The target is cytochrome c-551, a small electron-carrying protein from Ectopseudomonas mendocina. The site combines nonpolar side chains, several of them prolines, with exposed backbone groups.

Target sequence: ASGEELFKSKPCGACHSVQAKLVGPALKDVAAKNAGVDGAADVLAGHIKNGSTGVWGAMPMPPNPVTEEEAKTLAEWVLTLK

Starting design, a 90-residue helical minibinder: SNERKERYRKLVEKYKREVEAVKDEGSPEAHRKLVDIIEDLMRLKVEIEGLSPSAEPMIKRTKKYLKKLSYKDLLEIIDNMINHLEEKLQ

On the target, the site spans a largely helical stretch from Lys8 to Cys15, a loop through Leu22 and Val23, and a proline-rich loop from Ala58 to Pro65. All structures and binding changes here come from a computer model's assessment of each variant's interface, not from measurement. Every change is made in the binder, and each candidate is compared with the running best, initially the starting design.

What happens with methionine in place of Ile38, which grazes target Val23, and isoleucine in place of Arg61, which rests on target Pro62?

Prediction: The effect is about neutral, and the starting design stays. Both new side chains keep the same partners, suggesting that the contact with Pro62 does not need arginine's charge.

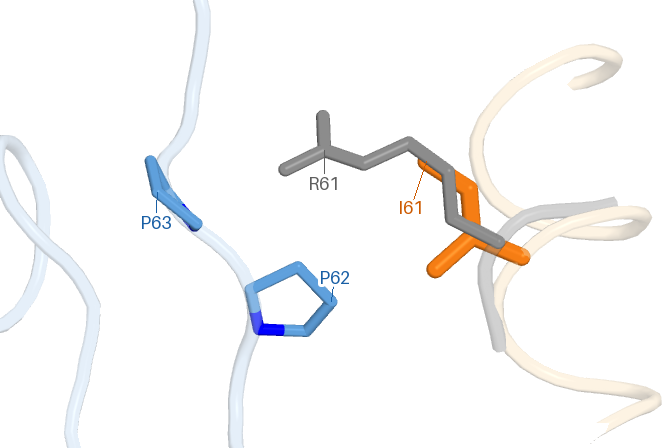
Isoleucine in place of Arg61, with the old side chain gray, the new one orange and target Pro62 and Pro63 blue. These views use one predicted model apiece and draw its polar contacts as dashes; only those that persist from model to model count as bonds in the text.

What about isoleucine in place of Met42, which lies against target Ala14 and Val23, and tryptophan in place of Glu76, which brushes target Lys21?

Prediction: The pair is computed to be strongly unfavorable. No reliable bound arrangement emerges, so contacts cannot explain why. Losing methionine's flexible reach from helix 2 or adding bulk to helix 4 could be responsible.

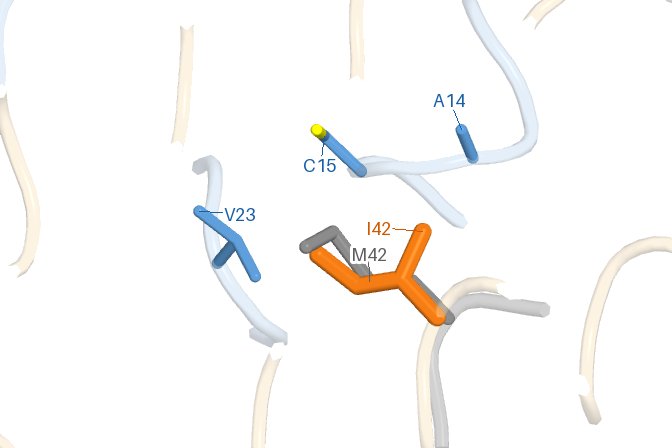
Isoleucine in place of Met42, near target Ala14, Cys15 and Val23.

How does the binder fare with tyrosine in place of His84, a helix 4 residue touching target Leu22?

Prediction: Computed binding hardly moves, and the change is set aside. Tyrosine keeps Leu22 and adds target Ser17, but binder Leu51 and Ser52 lose contacts with target Lys8 and Ser9, perhaps offsetting the gain.

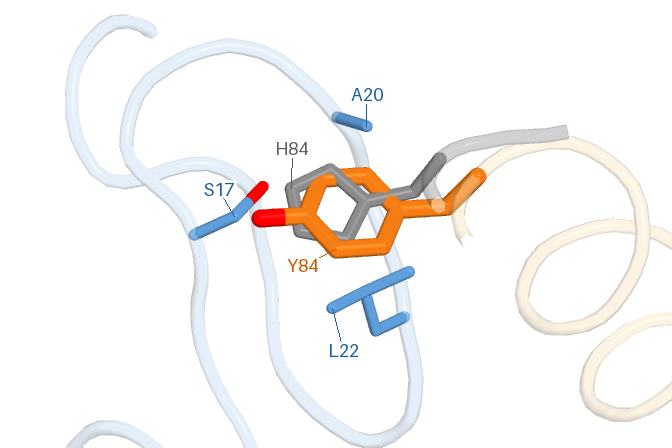
Tyrosine in place of His84, near target Ser17, Ala20 and Leu22.

What comes of alanine in place of Val19, in helix 1 and without lasting target contact?

Prediction: This change is computed to be neutral and is not kept. Alanine also stays clear of the target, which probably explains the indifference.

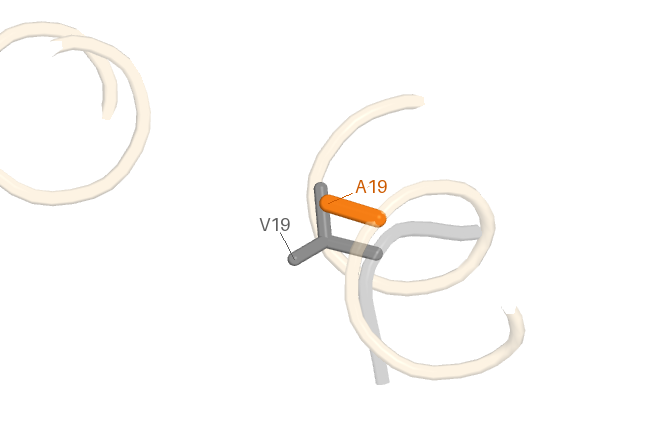
Alanine in place of Val19, with no target residue nearby.

What if helix 3 has glutamine in place of Met58, which touches target Pro11, Pro62 and Asn64, and serine in place of Tyr65, which covers target Met59, Pro60 and Pro62?

Prediction: The predicted effect is negative. Glutamine hydrogen-bonds to target Asn64 and the backbone of Pro62 and Pro63, while serine falls short of Pro62. The new polar bonds may not repay lost nonpolar coverage, though neither change is isolated.

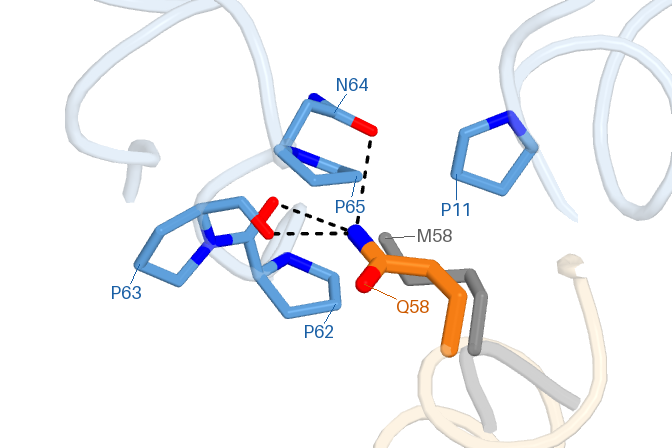
Glutamine in place of Met58, near target Pro11, Pro62, Pro63 and Asn64.

And leucine in place of Tyr65, over the same three target residues, with glutamate in place of Arg7, off the interface in helix 1?

Prediction: The combination is computed to be favorable and becomes the running best. Leucine retains target Met59, Pro60 and Pro62, and glutamate makes no steady contact. A compact hydrophobic side chain may suit this loop, but the contacts do not show which change helps.

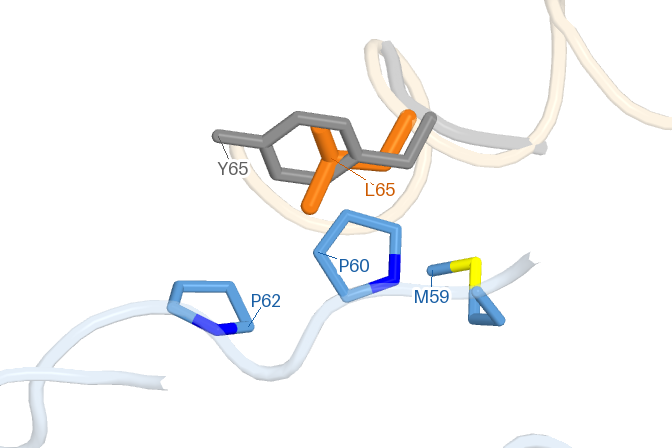
Leucine in place of Tyr65, near target Met59, Pro60 and Pro62.

On this background, what does tyrosine in place of His84 do beside target Leu22?

Prediction: Modelled binding is essentially unchanged, so histidine stays. Tyrosine again reaches target Ser17, possibly balanced by a lost hydrogen bond from binder Asn80 to the backbone of target Lys21.

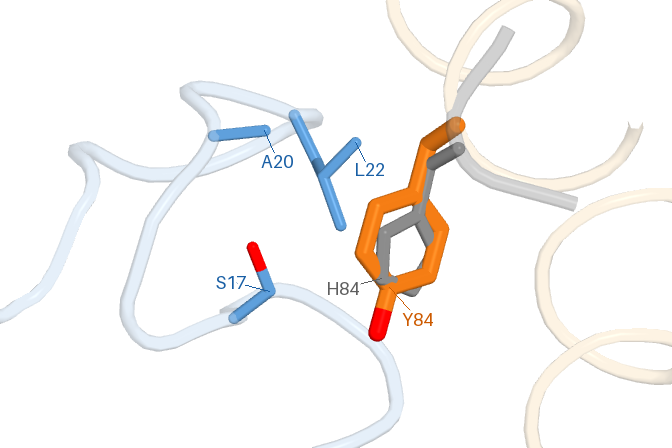
Tyrosine in place of His84, beside target Ser17, Ala20 and Leu22.

What follows from phenylalanine in place of Ser54, which hydrogen-bonds from helix 3 to the backbone of target Ser9?

Prediction: The change is computed to be unfavorable. Phenylalanine has no hydroxyl to make that bond and finds no steady contact of its own, a likely cause of the decline. Losses elsewhere include the salt bridge between binder Glu76 and target Lys21.

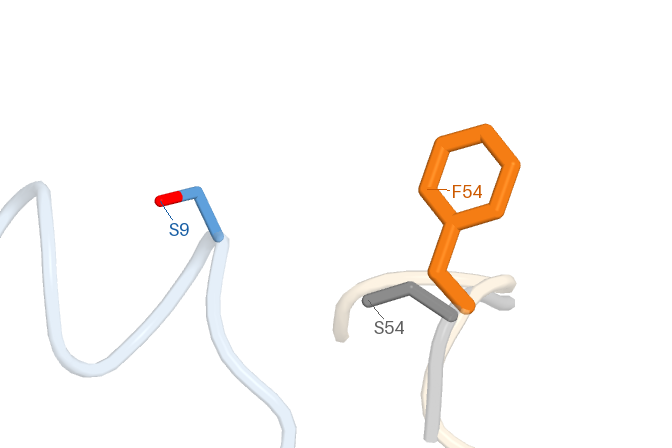
Phenylalanine in place of Ser54, near target Ser9.

What about glutamate in place of Asn2 in helix 1 and phenylalanine in place of Glu56 in helix 3, where neither original steadily touches the target?

Prediction: Together they have a negative predicted effect. Neither newcomer engages the target, yet binder Val46 loses target Ala14 and binder Ala55 loses target Pro11. The cause seems indirect and cannot be assigned to either change.

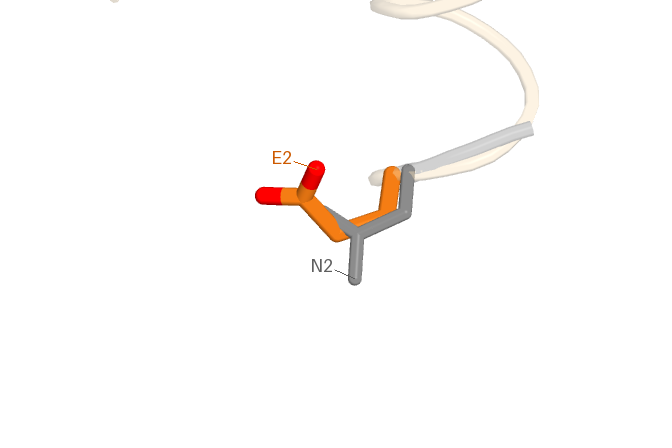
Glutamate in place of Asn2, with no target residue nearby.

How does a candidate fare with phenylalanine in place of Leu66, against target Met59, and glycine in place of His84, against target Leu22?

Prediction: It is computed to be highly unfavorable. Phenylalanine adds target Val23, but glycine scarcely reaches Leu22, and binder Ser52 loses its backbone hydrogen bond to target Lys8. The larger ring may shift the binder, while glycine removes packing and may loosen helix 4.

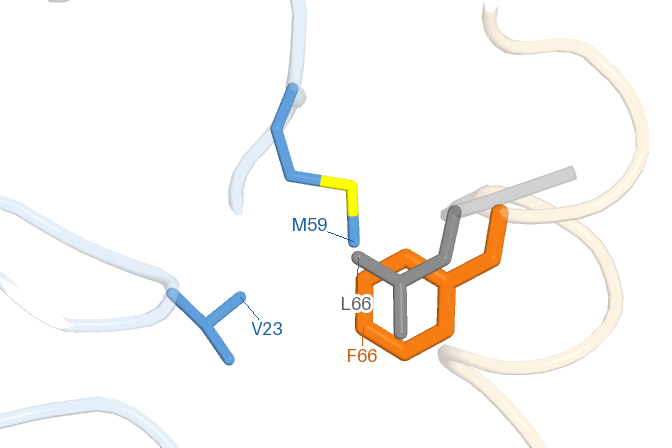
Phenylalanine in place of Leu66, near target Val23 and Met59.

What of tyrosine in place of Ser52, a loop residue bonded to target Lys8 and touching Ser9, with valine in place of Leu66, beside target Met59?

Prediction: The predicted effect is sharply negative. Both positions keep their partners and tyrosine adds target Lys10, but binder Ser54 loses its bond to Ser9 and binder Leu69 leaves target Ala58. Either size change might disturb how its neighbors sit.

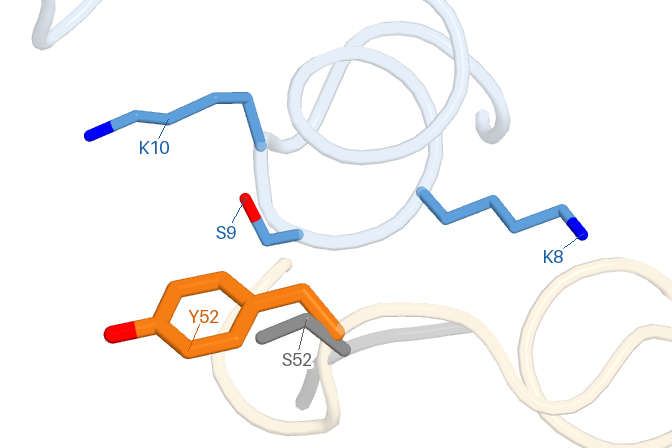
Tyrosine in place of Ser52, near target Lys8, Ser9 and Lys10.

What happens when phenylalanine in place of Glu56, off the interface, accompanies tyrosine in place of His84, on target Leu22?

Prediction: The predicted effect is slightly positive, and both changes join the running best. Tyrosine spans target Ser17 and Leu22, while phenylalanine has no steady partner. The wider coverage may help, but tyrosine alone is neutral, so the contacts do not fully explain the gain.

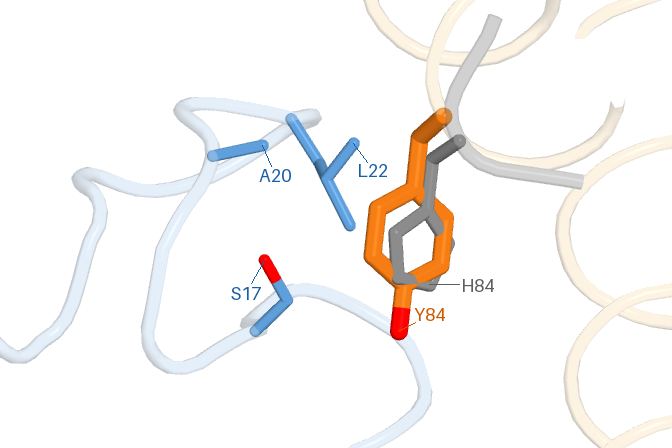
Tyrosine in place of His84, alongside target Ser17, Ala20 and Leu22.

What results from arginine in place of Lys5 in helix 1 and aspartate in place of Lys72 in helix 4, both lacking steady target contact?

Prediction: The pair is computed to be neutral and is left behind. Binder Arg61 picks up target Pro62, but the new residues remain off the interface, where their charges probably matter little.

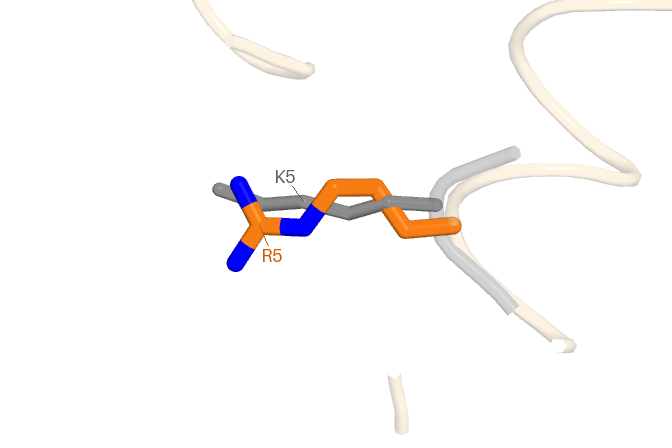
Arginine in place of Lys5, with no target residue nearby.

How about valine in place of Thr62, which meets target Cys15 from helix 3?

Prediction: This change is computed to be favorable and is carried forward. Valine keeps Cys15 and adds target Met59 and Pro62. It has nearly threonine's shape, with a methyl replacing the hydroxyl, which probably suits these nonpolar surroundings better.

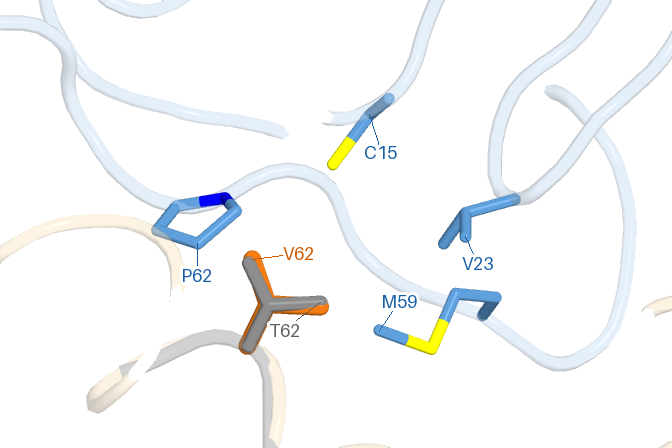
Valine in place of Thr62, near target Cys15, Val23, Met59 and Pro62.

What is the effect of alanine in place of Leu65, which covers target Met59, Pro60 and Pro62?

Prediction: The predicted effect is mildly negative, so leucine remains. Alanine keeps Met59 and Pro60 but misses Pro62, and binder Val62 loses Met59. As with serine earlier, the side chain may be too short to cover the loop.

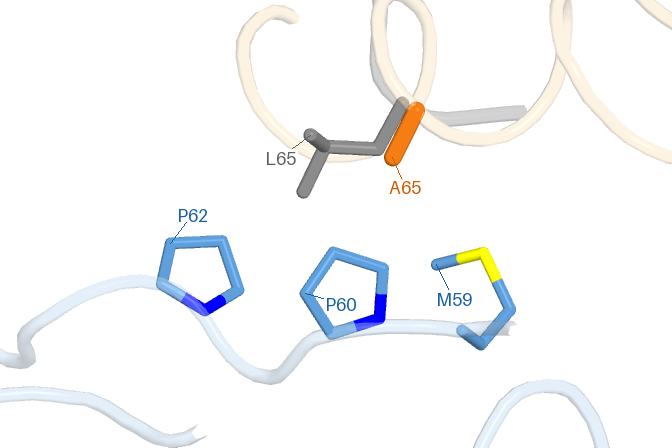
Alanine in place of Leu65, near target Met59, Pro60 and Pro62.

What comes of tyrosine in place of Val46, touching target Ala14 from helix 2, and glutamate in place of Leu51, touching target Lys8 and Gly13 from the following loop?

Prediction: These changes are computed to be very unfavorable. Tyrosine contacts target Pro11, Gly13 and Ala14 and hydrogen-bonds to their backbone, but glutamate only skims leucine's partners. Binder Lys45 and Ser52 lose bonds to target His16 and Lys8, respectively. Added bulk, lost hydrophobic packing or both may unsettle this region.

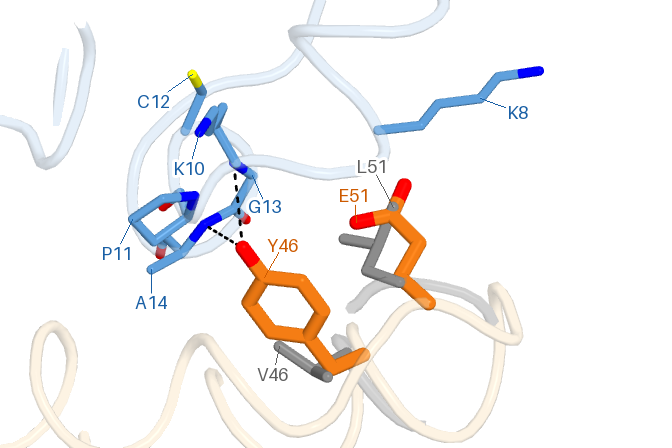
Tyrosine in place of Val46 and glutamate in place of Leu51, near target Lys8, Pro11, Gly13 and Ala14.

And leucine in place of Ala55, which grazes target Pro11 and Ala14, with tyrosine in place of Leu66, next to target Met59?

Prediction: A large negative effect is predicted. Leucine meets target Lys10 and Pro11, and tyrosine keeps Met59. However, binder Met42 and Val46 both leave Ala14, and binder Ser52 loses its bond to target Lys8. Extra bulk on helix 3 may wedge the surfaces apart.

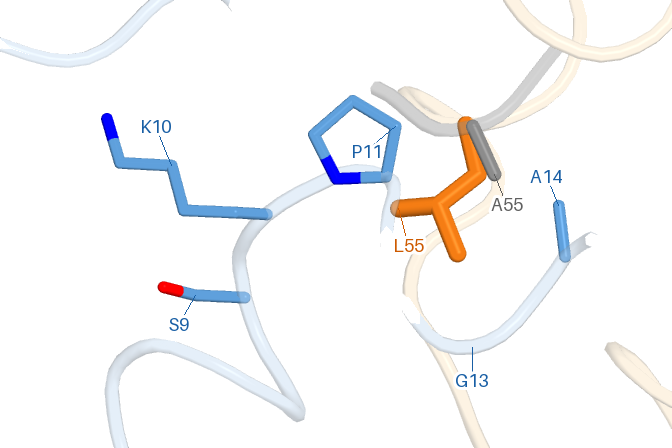
Leucine in place of Ala55, near target Lys10, Pro11 and Ala14.

The overall best design carries Glu7, Phe56, Val62, Leu65 and Tyr84, and its predicted binding is far better than the starting design's.

Final sequence: SNERKEEYRKLVEKYKREVEAVKDEGSPEAHRKLVDIIEDLMRLKVEIEGLSPSAFPMIKRVKKLLKKLSYKDLLEIIDNMINYLEEKLQ

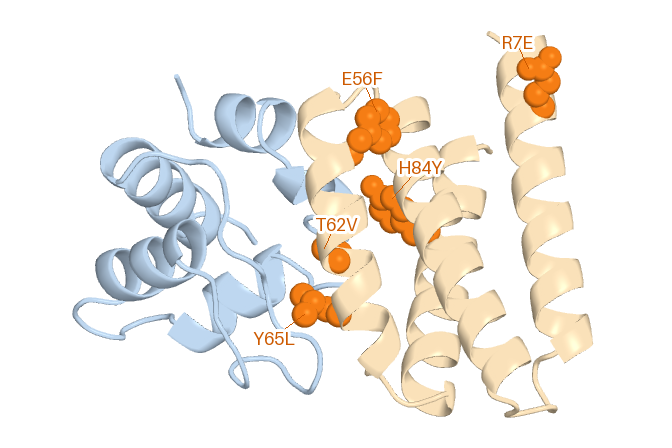
The final complex, with the target pale blue, the binder pale orange and side chains that differ from the start as orange spheres.

What does this target want from a binder?

The predictions favor moderately sized nonpolar side chains facing the target's Cys15 and proline-rich loop, supplied by binder Met58, Val62, Leu65, Leu66 and Leu69. Valine at 62 is the only gain traced to a single change. Binder Met42, Val46 and Ile59 cover target Ala14, while binder Ile77, Met81 and a ring at 84 cover target Leu22 and Val23.

The favored hydrogen bonds go to the target's backbone: binder Lys45 to Gly13 and His16, and binder Ser52 and Ser54 to the Lys8 and Ser9 segment, with hydrophobic binder Leu51 alongside. The predictions discourage phenylalanine at binder position 54 and, mildly, a very short side chain at 65. They also caution against bulk at 46, 52 or 55, charge at 51, glycine at 84 and replacing Met42 or Leu66, though that evidence comes only from paired changes. Added contacts are not expected to be enough on their own, especially when they displace existing packing and backbone bonds.